The target is the SET domain of the histone-lysine N-methyltransferase Set8 from Drosophila pseudoobscura pseudoobscura: EGLQVRNFMGKGRGVVAVRHFKRNEFVVEYVGDLISISDATDRERRYALDENAGCYMYYFKHKNQQYCIDATVDTGKLGRLINHSRAGNLMTKVVVIKQRPHLVLLAKDDIAPGEELTYDYG

The starting binder is a 118-residue nanobody: EVQLVESGGGLVQPGRSLTLSCAASGFTVRDYFMGWYRQAPGKQRELVAAIVGDMTLIADSVKGRFTISRDNAKNSIYLQMNSLRPEDTALYYCAAAYLPRDGKTRYWGQGTQVTVSS

Structure prediction before any mutation:
Amino acid sequence: EGLQVRNFMGKGRGVVAVRHFKRNEFVVEYVGDLISISDATDRERRYALDENAGCYMYYFKHKNQQYCIDATVDTGKLGRLINHSRAGNLMTKVVVIKQRPHLVLLAKDDIAPGEELTYDYG
Amino acid sequence: EVQLVESGGGLVQPGRSLTLSCAASGFTVRDYFMGWYRQAPGKQRELVAAIVGDMTLIADSVKGRFTISRDNAKNSIYLQMNSLRPEDTALYYCAAAYLPRDGKTRYWGQGTQVTVSS
């Protein structure tokens, strides 16, 4: 809610705010398959064979373990479409629900309608 | 225009070391998923190592022997290959992905040949 997909020349799709988000407000979850780095490495081998396939894998650490959330399959969730910026207006947070880590994106500071949503992937 | 130029390949004896370099232009390597892939004769191209942000990925087959690094000032990535074995013989490619996130395009270099021969 409060999000809209927009096409950006030169970088494909992105997500913009269509309402105000307050500092620290939940914006969206990066939904996908939670997999190990070993599984992610194997999947990347397959994905690299398809030059038209996008890369929707997000790598993170949780309790000294490395994980990947693989959102390559398009389920209609918007987190996978949020673009990178070193000076992004979102921040990531790992939230554990039923012993499973989830990646949520929160507003760093107030976000006005019309701003593109971005976060630092790394 | 995006360009990736690999260098540093060659013929080396088993047990020796080699450093591959990939110079990028047209984008900033810090902002991309940057990877080294290899393709041996008769085999599919496979990921060897990758760097994204401050995180690195290393394939199990080369773990402990190969290291990936990035130099943002030179807009380049490197693959340090130690304790080389004949099975490491392959054409090694530099690749960039993940920007844009909608990422229908991976960019590939031309490859640099590494041959490990006794």

The binder's framework rests against target helix residues from Thr41 to Ala48, and CDR2 covers the strand from Tyr59 to Lys61. CDR1 reaches target His84 and Arg86, while CDR3 runs past target Arg13, Cys55, Tyr56 and Tyr121. Numbering is sequential along each chain and follows no antibody scheme. All structures and outcomes are model predictions, and experiments might show otherwise.

## Mutant 1

Two substitutions are made to the binder, Phe33Tyr and Arg101Gly. Phe33 lies against target Glu44 and Tyr59, while Arg101 only grazes Cys55, Tyr56 and Asn83. Predicted binding is essentially unchanged, and the start remains the incumbent. Tyr33 keeps the same partners, with no hydrogen bond evident for its hydroxyl, and Gly101 makes little contact.

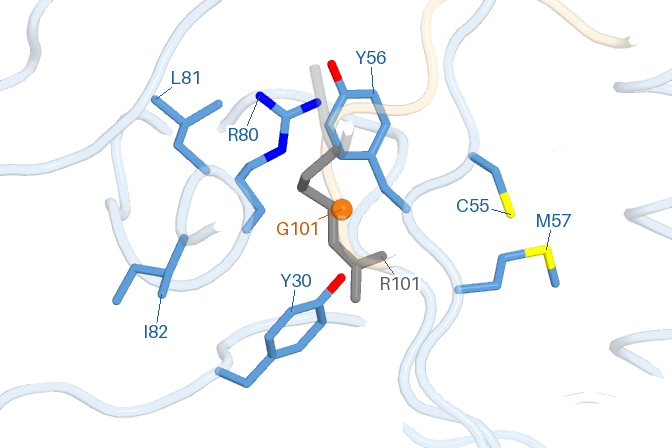
Arg101Gly near target Cys55, Tyr56 and Arg80, with the old side chain gray, the new residue orange and the target blue. Each close-up shows one of several predicted models, with close polar atoms joined by dashes; the text goes by what most predictions agree on, which may be fewer bonds.

## Mutant 2

Arg30Thr removes a positive charge beside target Arg86, and Asp54Gly trims a residue at the edge of target Gly122. Together they yield a binder computed to be equivalent to the incumbent, which stays. Thr30 hydrogen bonds to Arg86, but binder Trp108 loses target Ala48, so gains and losses may cancel.

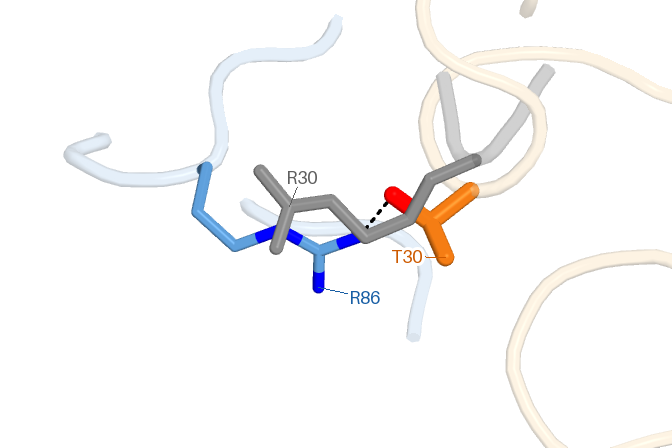
Arg30Thr beside target Arg86.

## Mutant 3

Phe33Ile replaces the ring on target Glu44 and Tyr59, and Lys104Val shortens a side chain skimming target Asn52 to Gly54. Modeling suggests a large loss of affinity. The mutant cannot be placed reliably, so contacts offer no explanation, and either substitution could be responsible.

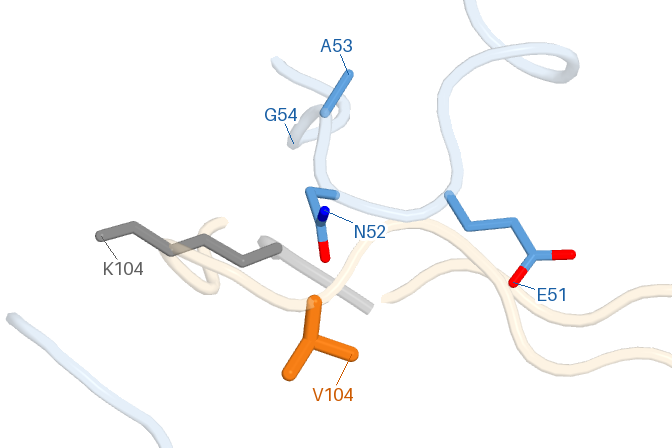
Lys104Val, laid onto the incumbent's pose, near target Asn52, Ala53 and Gly54.

## Mutant 4

Arg101Gly now comes alone, removing the side chain that brushes target Cys55, Tyr56 and Asn83. Its predicted effect is favorable, and this mutant becomes the incumbent. Gly101 itself touches little, but neighboring Pro100 now meets target Tyr30 and Tyr58 and makes a backbone hydrogen bond to Tyr119. A small, flexible residue probably lets CDR3 settle closer. By comparison, Phe33Tyr seems to cancel this benefit in mutant 1.

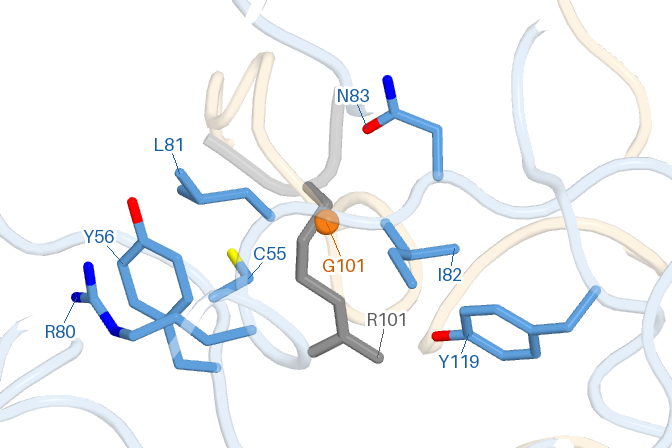
Arg101Gly among target Cys55, Tyr56, Asn83 and Tyr119.

## Mutant 5

Leu99Phe enlarges a residue resting on target His84 and Tyr121. Asp102Gly removes a side chain that forms a salt bridge with target Arg13 and a hydrogen bond to Tyr56. The pair leaves a much weaker predicted binder. Phe99 trades His84 for Cys55, the Arg13 contacts vanish, and binder Pro100 loses most of its tyrosine contacts. Added bulk, lost charge or both may unseat the loop.

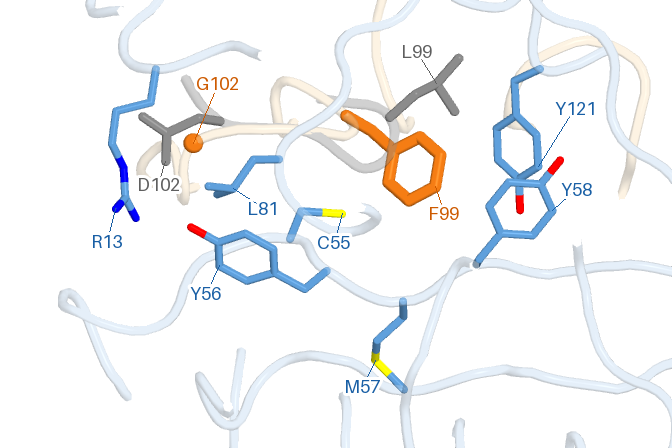
Leu99Phe and Asp102Gly with target Arg13, Cys55, Tyr56 and Tyr121.

## Mutant 6

Pro100Asp puts a charge among target Tyr30, Tyr58 and Tyr121, and Lys104Arg alters a contact with target Cys55. In the model, the pair appears to disfavor binding strongly. Asp100 lies against target Asn83 instead, Arg104 reaches the backbone of Arg80 and Ile82, and binder Asp102 loses hydrogen bonds to Arg13 and Tyr56. A carboxylate probably suits the aromatic pocket poorly, though its effect is not isolated.

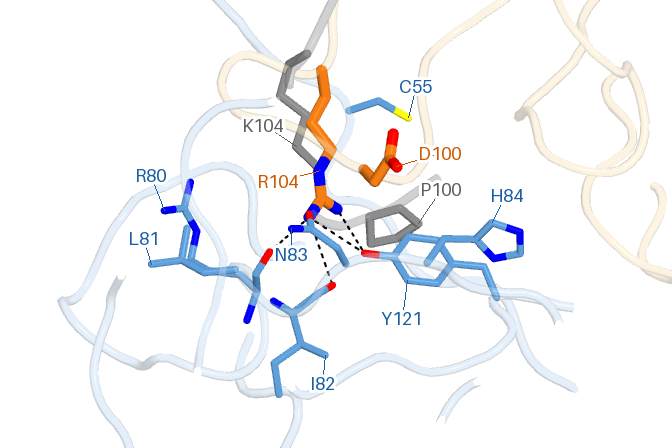
Pro100Asp and Lys104Arg near target Cys55, Arg80 and Asn83, with the old binder laid onto the new pose.

## Mutant 7

CDR2 receives Gly53Leu and Leu57Tyr. Gly53 sits just within reach of target Tyr121 and Gly122, and Leu57 nestles against Ile37 and Tyr59. The predicted outcome is a steep decline. No dependable complex emerges, so crowding by either larger side chain is only a guess.

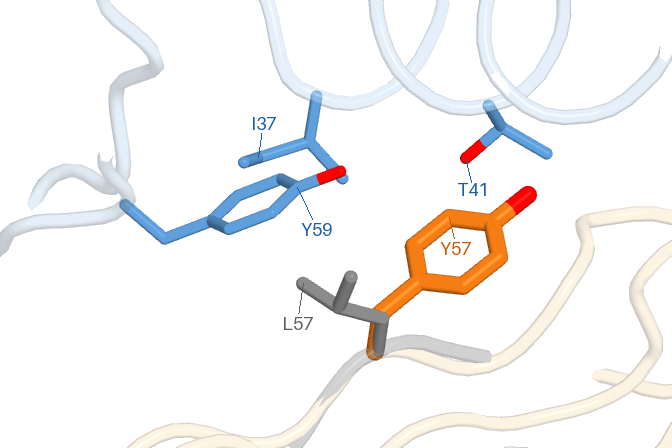
Leu57Tyr, laid onto the incumbent's pose, with target Ile37, Thr41 and Tyr59.

## Mutant 8

Asp54Gln neutralizes a residue in marginal contact with target Lys61, and Leu57Ile moves the branch of the side chain on target Ile37 and Tyr59. They yield a tighter predicted binder, and both are carried forward. Ile57 keeps only Tyr59, Gln54 grazes Gly122, and binder Lys104 gains a hydrogen bond to the backbone of target Lys11. Other CDR3 hydrogen bonds are lost, so the contacts do not clearly explain the gain.

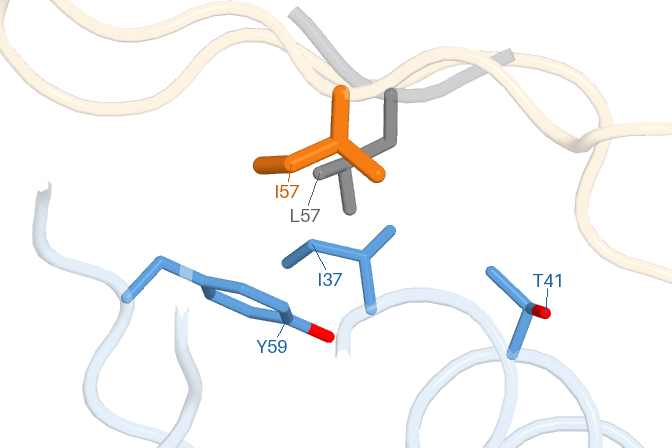
Leu57Ile with target Ile37, Thr41 and Tyr59.

## Mutant 9

Pro100Gln and Gly103Asp change residues only loosely engaged in this incumbent, the first near target Ile82 to His84 and the second near Tyr56. Modeling suggests that the binder loses affinity. Gln100 hydrogen bonds to target Ile82 and Tyr119, while Asp103 hardly reaches Lys11. The new bonds may not repay the cost of burying a polar group, or the loop may need glycine at 103.

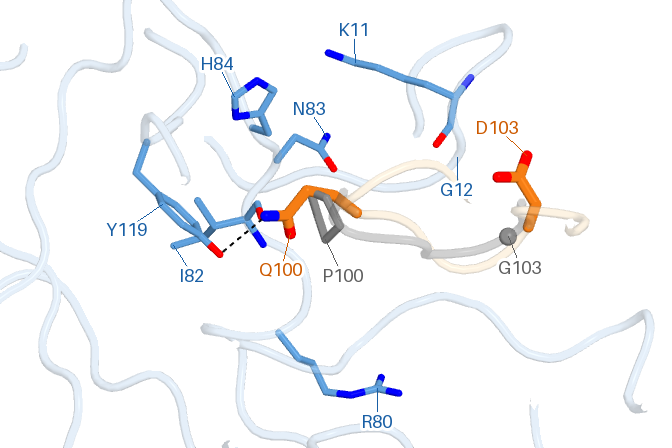
Pro100Gln and Gly103Asp with target Lys11, Ile82 and Tyr119.

## Mutant 10

Pro100Gly removes the same loosely held ring, and Lys104Arg replaces the lysine bonded to the backbone of target Lys11. The computed effect is about nil, and neither is kept. Arg104 moves to target Gly54 and Cys55, and the backbone of binder Gly101 switches its hydrogen bond from Cys55 to Asn83. The loop seems to find a comparable arrangement.

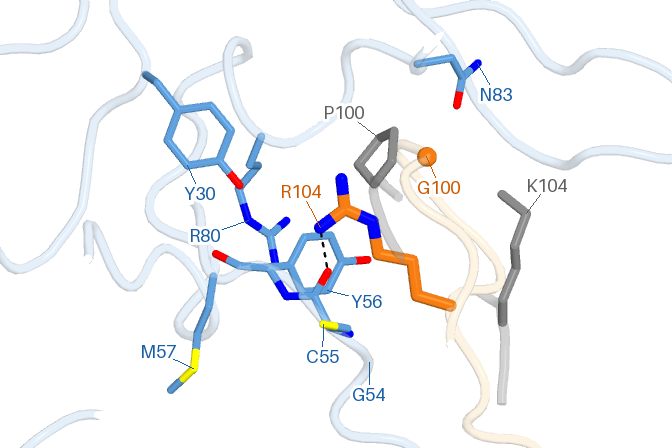
Pro100Gly and Lys104Arg with target Gly54, Cys55 and Asn83.

## Mutant 11

Lys104Arg alone alters the contact with target Lys11. It leaves an equally good predicted binder, so the incumbent stands. Arg104 merely skirts Lys11 and Cys55, suggesting that the lysine's hydrogen bond is worth little. This also points toward Pro100Asp as the problem in mutant 6, albeit on a different background.

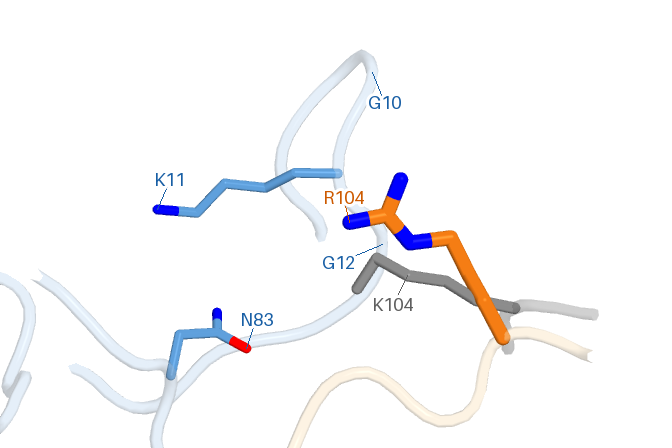
Lys104Arg near target Gly10, Lys11 and Gly12.

## Mutant 12

Asp31Glu lengthens the acid hydrogen bonded to target His84, and Phe33Met replaces the ring on target Tyr59. Taken together, they appear binding-neutral in the model and are not retained. Glu31 keeps the hydrogen bond and adds a salt bridge to target Arg86, while Met33 still covers Tyr59. A flexible hydrophobic chain may stand in for the ring, or the two effects may offset each other.

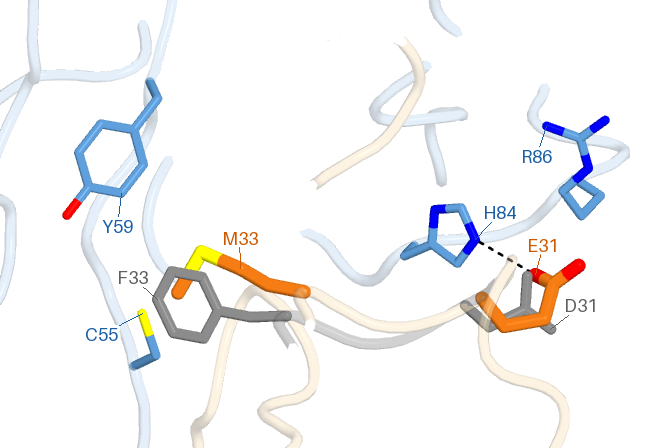
Asp31Glu and Phe33Met with target Tyr59, His84 and Arg86.

## Mutant 13

The binder takes Asp102Gly and Lys104Arg, at positions engaging target Arg13, Tyr56 and Leu81, and target Lys11, respectively. The predicted outcome is no real change, and the incumbent stays. Gly102 makes a backbone hydrogen bond to target Asn83, and Arg104 keeps the bond to Lys11. The Arg13 salt bridge thus seems dispensable here, which casts suspicion on Leu99Phe in mutant 5.

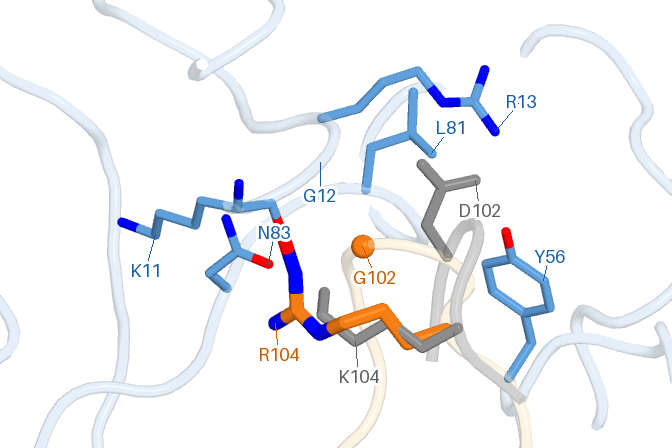
Asp102Gly and Lys104Arg with target Lys11, Arg13, Tyr56 and Asn83.

## Mutant 14

Gln54Asp restores the starting residue at a position grazing target Gly122, and Tyr98Pro replaces a ring that scarcely meets target Asn83 and His84. The pair yields a tighter modeled binder, the new incumbent. Neither new residue makes much contact, but binder Met55 regains target Lys61, and Pro100 meets Tyr56 and recovers its backbone bond to Tyr119. Proline may hold CDR3 in a suitable shape, though Asp54 could also contribute.

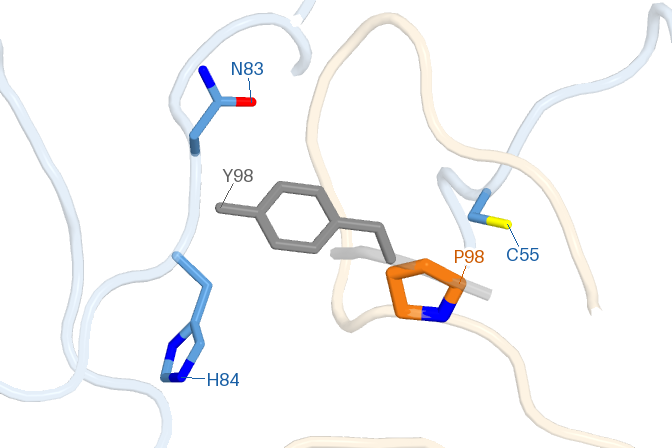
Tyr98Pro near target Cys55, Asn83 and His84.

## Mutant 15

Pro100Gly removes a ring now seated against target Tyr30, Tyr56 and Tyr58. Modeling suggests a loss of affinity. Gly100 only brushes Ile82 and Tyr119, and binder Gly101 loses its backbone bond to target Cys55. Proline probably matters more here than in mutant 10 because it now has close packing to lose.

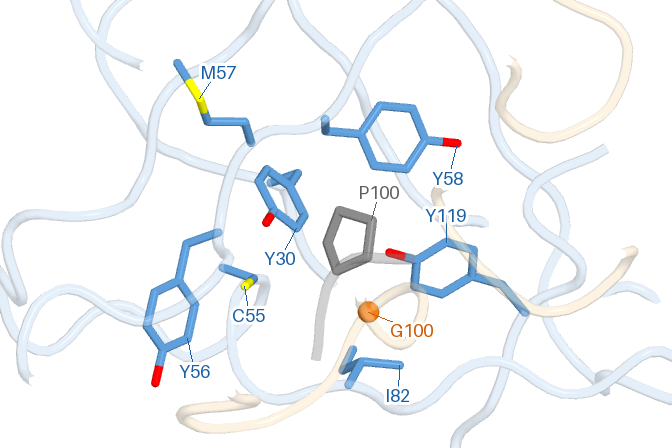
Pro100Gly among target Tyr30, Tyr56, Tyr58 and Tyr119.

## Mutant 16

Met55Lys puts a charge on the side chain spanning target Tyr59, Phe60, Lys61 and Gln66, and Ile57Tyr enlarges the one on Ile37 and Tyr59. The computed effect is strongly unfavorable, with no trustworthy placement of the binder. Repulsion from Lys61 and crowding at position 57 are both plausible, and mutant 7 shares the tyrosine.

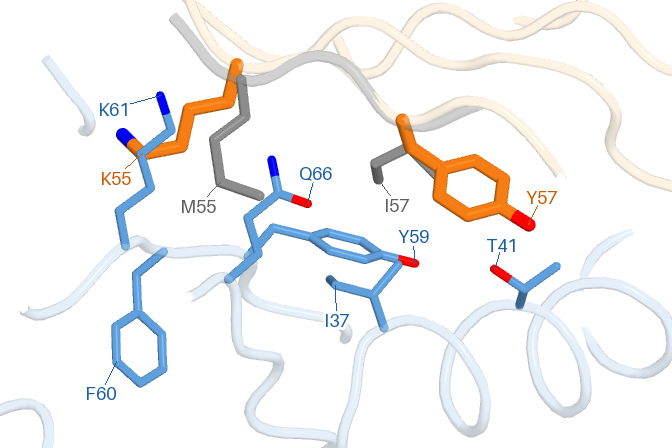
Met55Lys and Ile57Tyr, laid onto the incumbent's pose, with target Ile37, Tyr59, Lys61 and Gln66.

## Mutant 17

Phe33Asn takes the ring off target Tyr59. Arg106Glu reverses the charge of a residue that pairs with target Glu44 and lies along Tyr47, Ala48 and Cys55. They leave a far weaker predicted binder. Both new residues lose those contacts. Repulsion from Glu44 and lost hydrophobic packing are likely causes, but their shares cannot be separated.

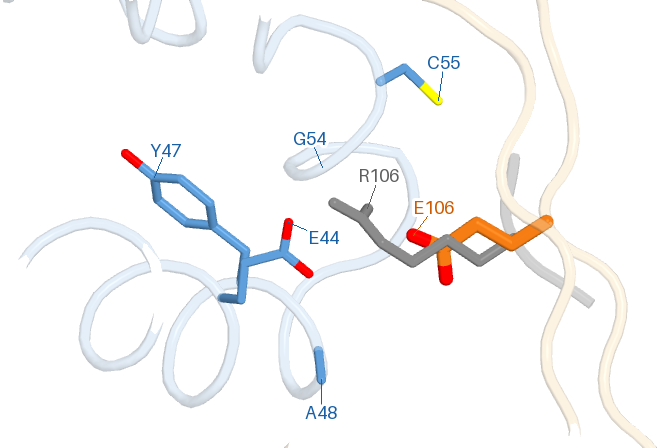
Arg106Glu with target Glu44, Tyr47, Ala48 and Cys55.

## Mutant 18

Ile57Trp places a much larger side chain where isoleucine meets target Ile37 and Tyr59. On its own, it appears to disfavor predicted binding sharply. Trp57 rests on target Thr41 instead, and binder Tyr37 no longer packs against Glu44. The space seems too small for an indole ring, consistent with both mutants carrying Tyr57.

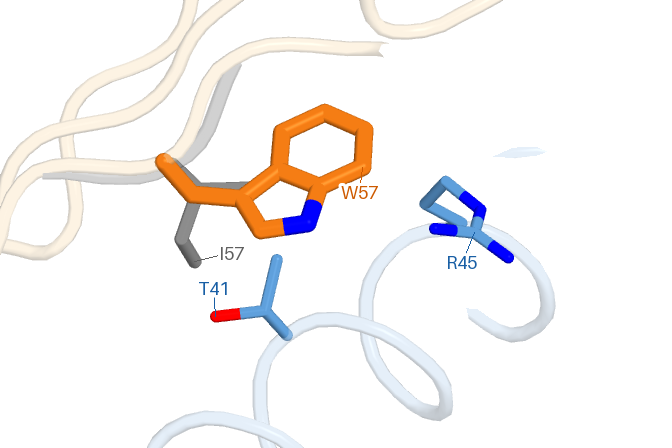
Ile57Trp near target Thr41 and Arg45, with the old binder laid onto the new pose.

## What the target wants

The best design is mutant 14, which carries Leu57Ile, Tyr98Pro and Arg101Gly and is predicted to bind far better than the start, with a confidently modeled interface: EVQLVESGGGLVQPGRSLTLSCAASGFTVRDYFMGWYRQAPGKQRELVAAIVGDMTIIADSVKGRFTISRDNAKNSIYLQMNSLRPEDTALYYCAAAPLPGDGKTRYWGQGTQVTVSS

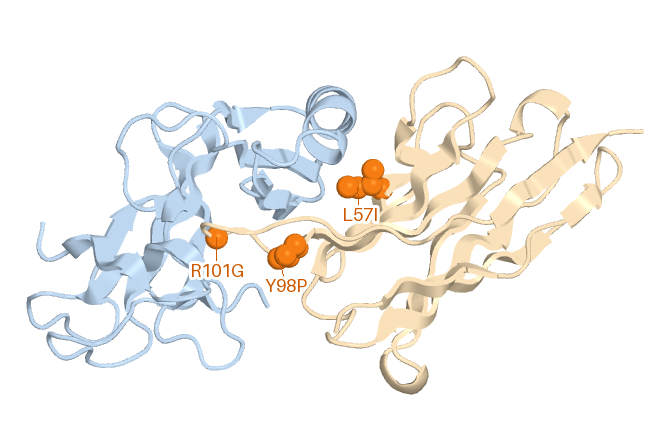
The final complex, with the target pale blue, the binder pale orange and side chains that differ from the start as orange spheres.

The predictions favor a hydrophobic patch around target Tyr59, formed by binder Phe33, Val52, Met55 and Ile57. Position 57 suits a medium aliphatic side chain, and every aromatic tried there accompanies a large predicted loss. Methionine appears tolerable at 33, whereas Ile33, Asn33, Leu53 and Lys55 warrant caution, although each is seen only in a pair.

In CDR3, the predictions favor shape over added polar contacts. Glycine at 101 is the only individually demonstrated gain in the model, and it probably works with Pro98 to seat Pro100 among the target's tyrosines. Leu99 is best left on target His84 and Tyr121, and acidic or polar side chains at 100 are best avoided. Binder Arg106 is worth keeping opposite target Glu44, with framework Tyr37, Leu47 and Trp108 along the same helix. Binder positions 30, 31, 54 and 104 look more permissive, and even the salt bridge from Asp102 appears expendable in one background.